# Fitting a minibinder to an ABM domain-containing protein

This site poses a mixed chemical problem. The target, an ABM domain-containing protein from Actinomycetes, presents a largely nonpolar helical patch beside a loop and strands bearing charged side chains. A binder has to cover the first without leaving those charges buried and unpaired.

Target sequence: MAVVRTTRFQVDPEVVDEFLRRRAVMIDTLRQAFPGLVQARLARVDERTWVDTWLWESAEHVQAALGGAATIPAVPAAFELVSDAEAEQAEVVDAR

Starting minibinder, 64 residues: MSVREQIVRIARRVLRSYRRLRREARRGSRRAARRARRKRRHLEFLLSEFPEYMPEEVLEVLRQ

Modelled complex:
Amino acid sequence: MAVVRTTRFQVDPEVVDEFLRRRAVMIDTLRQAFPGLVQARLARVDERTWVDTWLWESAEHVQAALGGAATIPAVPAAFELVSDAEAEQAEVVDAR
Amino acid sequence: MSVREQIVRIARRVLRSYRRLRREARRGSRRAARRARRKRRHLEFLLSEFPEYMPEEVLEVLRQ
């Protein structure tokens, strides 16, 4: 069953371009290493606040990626630029 | 620098900010109290993403 992980966080406007570059590397690396990431969509709420929504094919795919993400330098590199991060995971029950 | 060291560094940075804001909150700042809660949630996020690498001092704070 598909799942969505949603992360909300702050990024200093002065480092947004660098954050986007690091996020792209992180996503590209994760996709090369782990199957199941269907879509990653980053949306801006205001000058500092962002919501990042990652759609995965299953919770099992998420668990495998989380277990391995700690070995990928691009992951902490991206997280270095965010503050006040929080996340939740939800099952997809309807998609159109 | 290893991935573990990078994660520990990030976690400790958030923890230092949390402790500073907690001190300001104890002196009466409601804004600092709100910001401290956001830092605590960030530490919880890091624990959920990187449980194997969380420093003991972070774990101690989250047990409180």
């Amino acid at each position: 069953m598909a799942v969505v992980r949603t992360t909300r966080f702050q990024v200093d406007p002065e480092v947004v371009d660098e954050f986007l570059r690091r996020r792209a590397v992180m996503i590209d690396t994760l996709r090369q290493a782990f199957p199941g990431l269907v879509q990653a969509r980053l949306a801006r709420v205001d000058e500092r606040t962002w919501v990042d929504t990652w759609l995965w094919e299953s919770a099992e795919h998420v668990q495998a990626a989380l277990g391995g993400a700690a070995t990928i330098p691009a992951v902490p590199a991206a997280f270095e630029l965010v503050s006040d991060a929080e996340a939740e995971q939800a099952e997809v029950v309807d998609a159109r | 620098m290893s991935v573990r060291e990078q994660i520990v560094r990030i976690a400790r940075r958030v923890l230092r900010s949390y402790r500073r804001l907690r001190r300001e909150a104890r002196r009466g700042s409601r804004r600092a109290a709100r910001r401290a809660r956001r830092k605590r949630r960030h530490l919880e996020f890091l624990l959920s993403e990187f449980p194997e690498y969380m420093p003991e001092e972070v774990l101690e704070v989250l047990r409180q």

Every structure and outcome here is a computed prediction, not a laboratory measurement. Each mutant is built from the running best and compared with it, and its replacements are dropped unless stated otherwise. Target residues are always marked as such; all others belong to the binder.

## The two helices and the following loop

Problem: Arg38 forms a salt bridge with target Asp84, and Glu49 with target Arg5. Phe45 lies against target Thr7, Phe79, Ala85, Glu86 and Ala87. How does predicted binding shift, if at all, with R38Y/F45H/E49Q?

Solution: It shifts sharply downward, and no reliable bound arrangement emerges. Two charge pairs are removed while a broad nonpolar contact passes to a smaller, more polar ring; any of these may contribute.

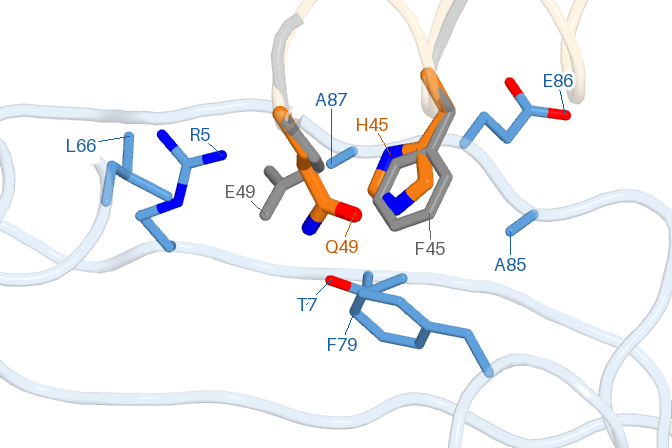
F45H and E49Q near target Arg5, Thr7 and Phe79, with old side chains gray, new ones orange and target residues blue. These views use one predicted model apiece and draw its polar contacts as dashes; some don't hold up in repeat predictions, and the text doesn't count them.

Problem: Arg9 pairs with target Glu80, Ile10 touches target Pro76 and Glu80, and Lys39 pairs with target Asp84. Is R9Y/I10S/K39H a predicted upgrade or downgrade?

Solution: A large downgrade, leaving the binder's placement uncertain. The likely cost is less positive charge facing the target's acids, along with less nonpolar bulk at position 10.

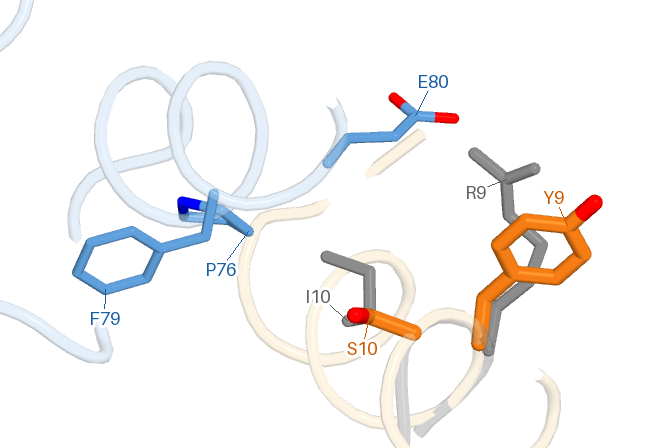
I10S and R9Y beside target Pro76, Phe79 and Glu80.

Problem: Arg38 pairs with target Asp84, while Phe50, in the loop after helix 2, covers target Ala70, Val75 and Phe79. Would R38H/F50N be expected to hold the target more firmly?

Solution: No, far less firmly, with no dependable complex. Polar asparagine probably suits this greasy patch poorly, and mostly neutral histidine is a weak substitute for arginine.

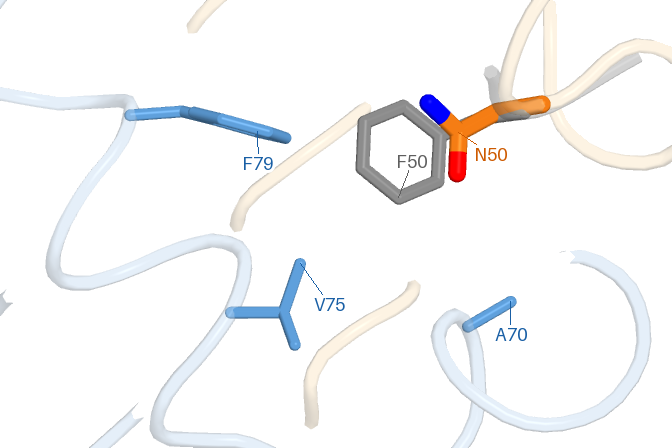
F50N with target Ala70, Val75 and Phe79.

Problem: Gln6 in helix 1 touches target Pro76, and Phe45 in helix 2 spans target Phe79 and the strands. Pick the word for the modelled binding of Q6H/F45R: stronger or weaker?

Solution: Much weaker, and no convincing fit appears. Burying arginine's charge where the phenyl ring sits is a plausible cause, although His6 may share the blame.

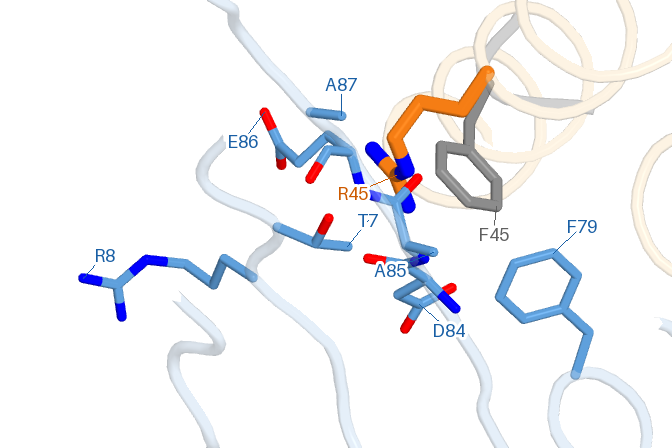
F45R among target Thr7, Phe79 and Glu86.

Problem: Arg31 and Ser48 in helix 2 make no lasting contact with the target, and Tyr53 in the loop rests on target Ala70. Which way, if any, does R31E/S48E/Y53F move predicted binding?

Solution: Upward, and all three replacements enter the running best. Glu48 gains a salt bridge to target Arg5, and Phe53 stays on target Ala70. Elsewhere, Val3 loses touch with target Thr71, and Ile10 with target Pro76. The new charge pair may explain the gain, but it is not tested alone.

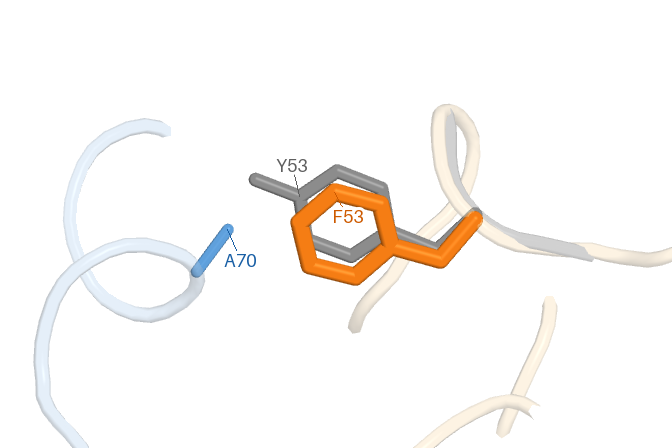
Y53F next to target Ala70.

## The charged contacts and the residues between them

Problem: Arg9 pairs with target Glu80, Arg13 hydrogen-bonds to that residue's backbone, and Arg38 pairs with target Asp84. For computed binding, is R9H/R13N/R38W an upgrade or a downgrade?

Solution: A steep downgrade, without a trustworthy placement. The long, positive arginines presumably reach the target's oxygens in a way these replacements cannot.

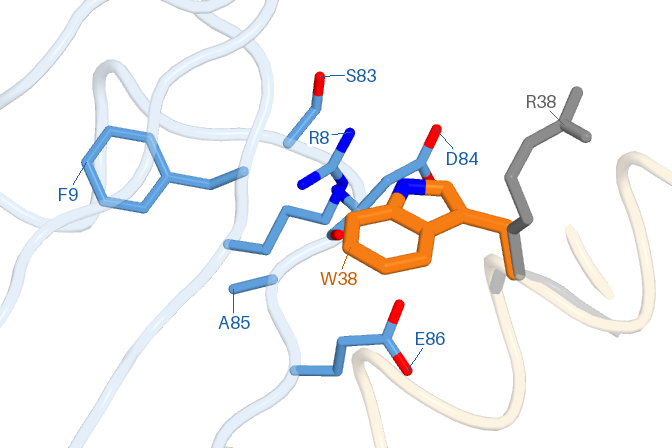
R38W near target Ser83, Asp84 and Glu86.

Problem: Glu49 pairs with target Arg5, and Glu52 in the loop only grazes target Ala70. With E49Y/E52A, would the modelled binder hold on more firmly?

Solution: No, about as firmly as before, so the running best stands. Tyr49 hydrogen-bonds to target Arg5 and lies against target Leu66 and Phe79, while Ala52 has no consistent partner. New packing may roughly repay the lost salt bridge.

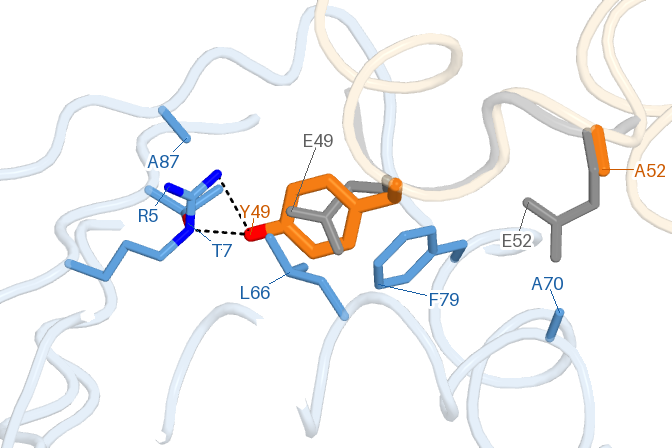
E49Y and E52A with target Arg5, Leu66, Ala70 and Phe79.

Problem: Ile10 now touches target Phe79 and Glu80, Arg41 pairs with target Glu86, and Phe45 lies across the target's strands. Is the predicted binding of I10Y/R41M/F45I stronger or weaker?

Solution: Far weaker, with no clear docking position. Isoleucine is nonpolar but may not match a flat ring's coverage. The lost charge at 41 and added bulk at 10 are also suspects.

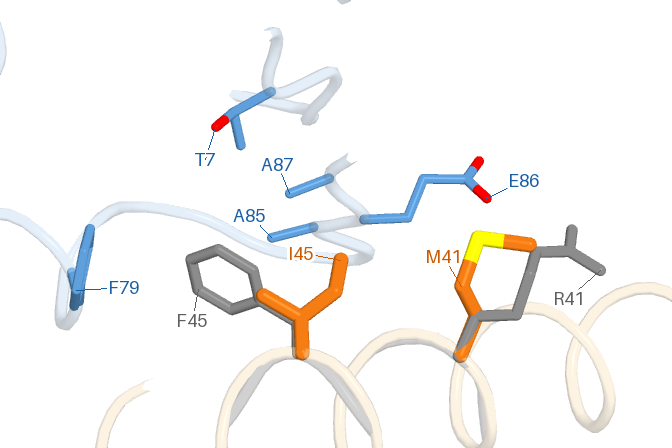
F45I and R41M beside target Thr7, Phe79 and Glu86.

Problem: Arg13 bonds to the backbone of target Glu80, Phe45 meets target Phe79 and the strands, and Glu52 brushes target Ala70. How does computed binding respond to R13Q/F45K/E52Q?

Solution: It falls steeply, and the complex becomes uncertain. Lysine probably fits Phe45's largely nonpolar seat badly, and the shorter Gln13 may miss the target's backbone.

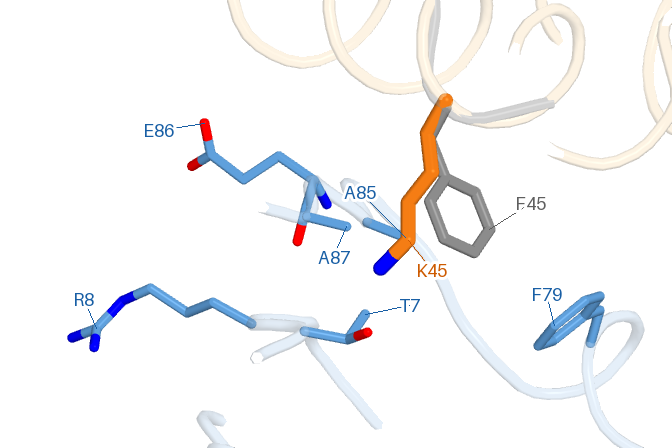
F45K among target Thr7, Phe79 and Ala87.

Problem: Ile7 touches target Pro76, Phe45 covers target Phe79 and the strands, and Glu48 pairs with target Arg5. Is I7F/F45N/E48D an expected upgrade or downgrade?

Solution: A major downgrade, with no reliable arrangement to inspect. Asparagine likely gives up much of the ring's packing, though crowding at 7 or shorter reach at 48 could add to the loss.

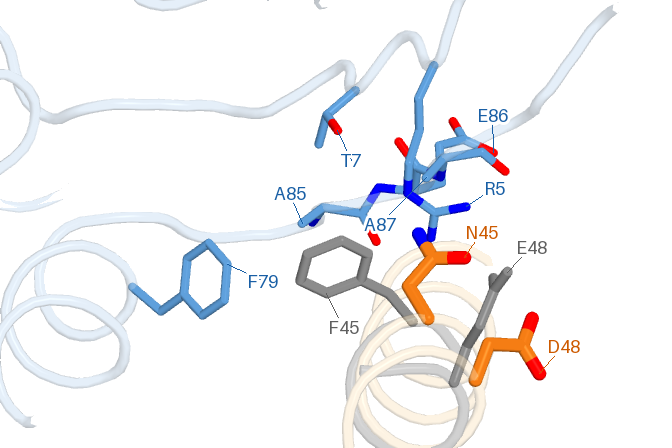
F45N and E48D near target Arg5, Thr7 and Phe79.

Problem: His42 nestles against target Ser83, Asp84 and Ala85 and hydrogen-bonds to the backbone of target Asp84. Phe53 rests on target Ala70. Would H42G/F53V give a firmer predicted hold?

Solution: No, a much looser one, with no settled placement. Glycine has no side chain to make those contacts and may destabilize helix 2, while valine may fall short of target Ala70.

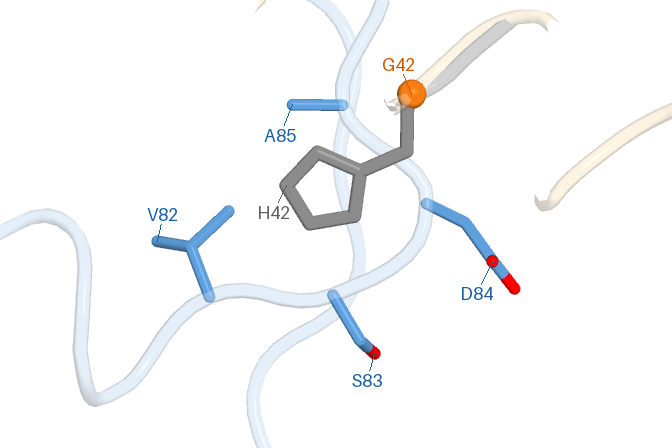
H42G beside target Ser83, Asp84 and Ala85.

Problem: Arg13 bonds to the backbone of target Glu80, and Arg41 lies along target Glu86 in a salt bridge. Choose the word for the computed binding of R13E/R41L: stronger or weaker?

Solution: Weaker by a wide margin, with no credible complex. Glutamate cannot donate arginine's hydrogen bond and probably repels target Glu80, while leucine offers target Glu86 no countercharge.

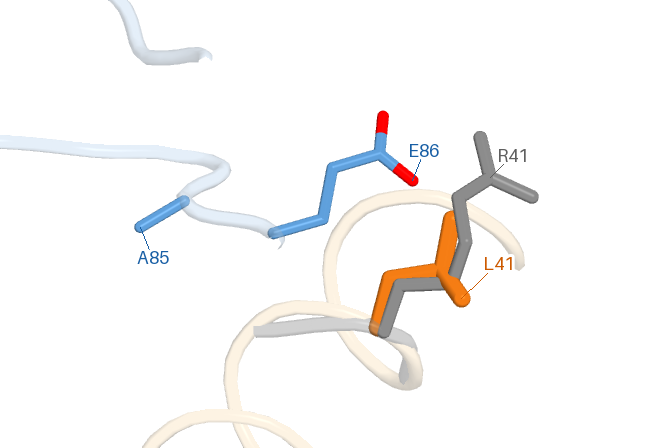
R41L next to target Ala85 and Glu86.

## The helical contact faces and their margins

Problem: Gln6 touches target Pro76, whereas Arg22, farther along helix 1, has no regular target partner. How does predicted binding shift, if at all, with Q6A/R22A?

Solution: It shifts upward, and both replacements join the running best. Ala6 still touches target Pro76, and Ile10 regains its contact with that proline. A small, helix-favoring residue may let helix 1 settle better, although Ala22 could also contribute.

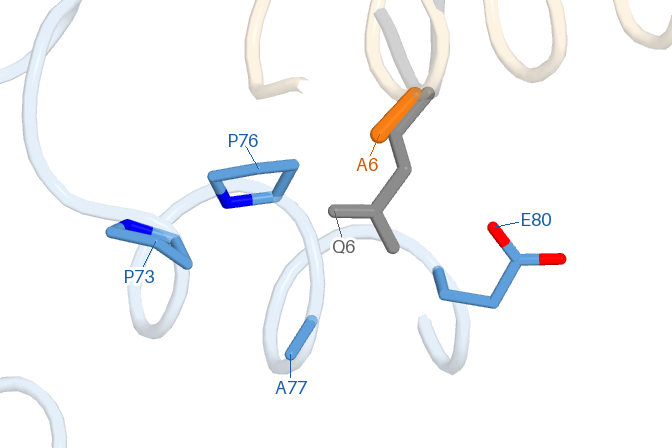
Q6A with target Pro73, Pro76 and Ala77.

Problem: Arg12 in helix 1 makes no persistent target contact, and Glu49 pairs with target Arg5. In the prediction, is R12Y/E49Y an upgrade or a downgrade?

Solution: A large downgrade. Yet Tyr49 hydrogen-bonds to target Arg5 and touches target Arg5, Leu66 and Phe79, Phe50 gains target Ala69, and Tyr12 stays unengaged. The contacts do not explain the drop. Since E49Y/E52A is roughly neutral, an indirect effect of R12Y is possible.

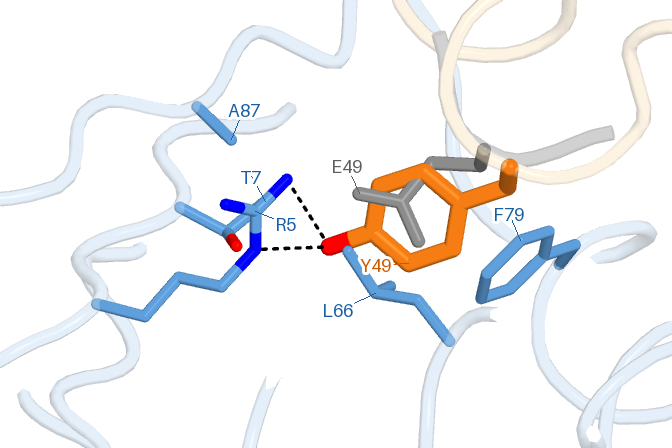
E49Y among target Arg5, Leu66 and Phe79.

Problem: His42 holds the target loop around Asp84, and Glu48 pairs with target Arg5. Would H42Y/E48A be expected to grip more firmly?

Solution: No, far less firmly. The binder adopts a different position, with Tyr42 against target Pro76, Phe79 and Glu80, and Ala48 against target Ala85. Tyrosine may be too large for histidine's place, and losing the salt bridge may ease the move.

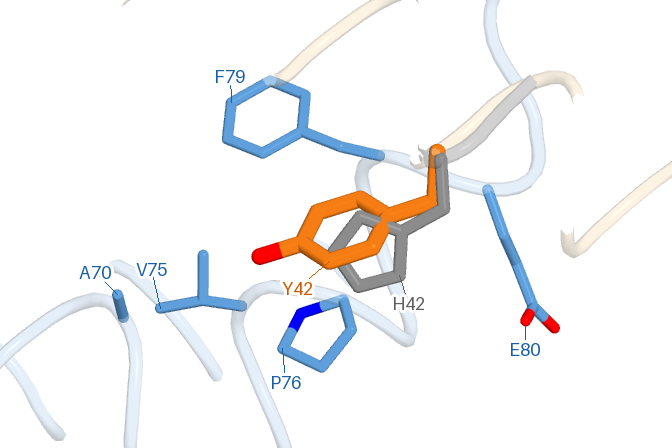
H42Y with target Pro76, Phe79 and Glu80.

Problem: Ile10 contacts target Pro76, Phe79 and Glu80, and Phe53 covers target Ala70. Does I10S/F53R make modelled binding stronger or weaker?

Solution: Much weaker, with no well-defined bound position. Both replacements put water-loving groups where nonpolar side chains meet the target, which probably undermines packing on its helical patch.

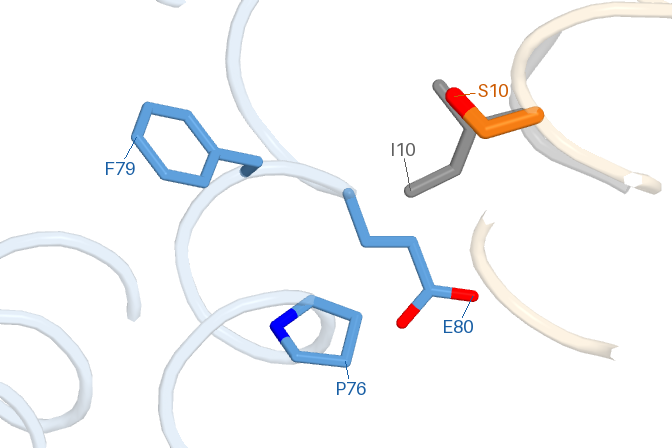
I10S near target Pro76, Phe79 and Glu80.

Problem: Val3 sits against target Ala70, Thr71, Ile72, Pro73 and Pro76, and Ala6 also touches target Pro76. What does V3I/A6F do to predicted binding?

Solution: It sends it sharply downward and leaves the fit unresolved. Both side chains grow, so the start of helix 1 may lack room for the extra bulk.

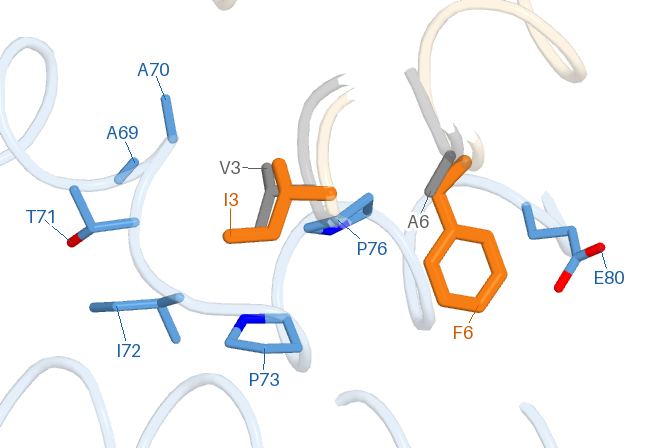
V3I and A6F beside target Ala70, Pro73 and Pro76.

Problem: Arg37 in helix 2 has no stable target contact, and Glu49 pairs with target Arg5. Is R37E/E49Y a computed upgrade or downgrade?

Solution: An upgrade, and both replacements are carried forward. Tyr49 trades the salt bridge for packing against target Leu66 and Phe79, and Phe50 gains contact with target Ala69 and Ala70. Glu37 does not engage the target but might ease repulsion within its arginine-rich helix. Given its mixed results with other partners, E49Y cannot take sole credit.

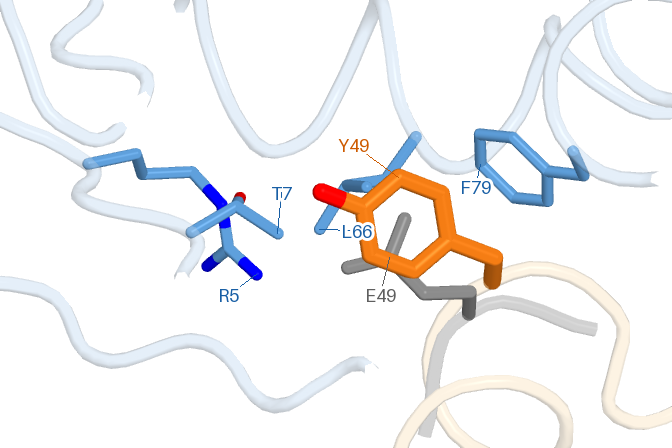
E49Y with target Arg5, Thr7, Leu66 and Phe79.

Problem: Ser17 in helix 1 has no lasting target partner, while His42 fits against the target loop and bonds to its backbone. Pick the word for the predicted binding of S17T/H42T: stronger or weaker?

Solution: Far weaker, with no dependable placement. Threonine is probably too short to reproduce histidine's contacts, and its branched side chain is less suited to a helix at either position.

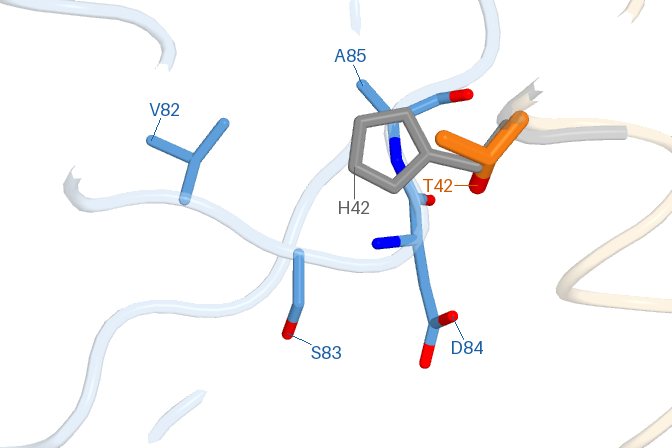
H42T beside target Ser83, Asp84 and Ala85.

## The whole interface

The overall best design carries Q6A/R22A/R31E/R37E/S48E/E49Y/Y53F. It is predicted to bind far better than the start, and its interface is modelled with confidence.

Final sequence: MSVREAIVRIARRVLRSYRRLAREARRGSREAARRAERKRRHLEFLLEYFPEFMPEEVLEVLRQ

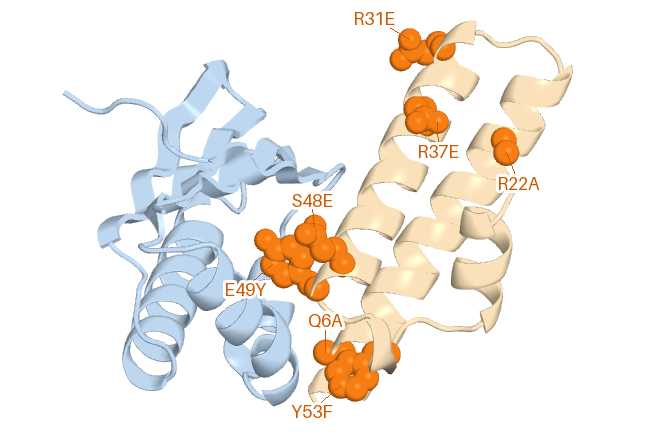
The final complex, with the target pale blue, the binder pale orange and side chains that differ from the start as orange spheres.

Every mutant combines replacements, so the preferences of single positions are inferences. The predictions favor an aromatic center: Phe45 across target Phe79 and the strands, with Phe50 and Phe53 around target Ala70. Tyr49 can extend this cover to target Leu66, though the outcome depends on the accompanying changes. Around target Pro76, they favor compact Val3 and Ala6 beside nonpolar Ile7 and Ile10.

On the polar side, they favor His42 against the backbone of target Asp84, with complementary charges nearby. Arg9 and Arg13 face target Glu80, Arg38 and Lys39 face target Asp84, Arg41 faces target Glu86, and Glu48 faces target Arg5.

The predictions argue against replacing Phe45 or His42, stripping the positive side chains that face the target's acids, putting polar residues at 10, 50 or 53 in place of nonpolar ones, and crowding the start of helix 1.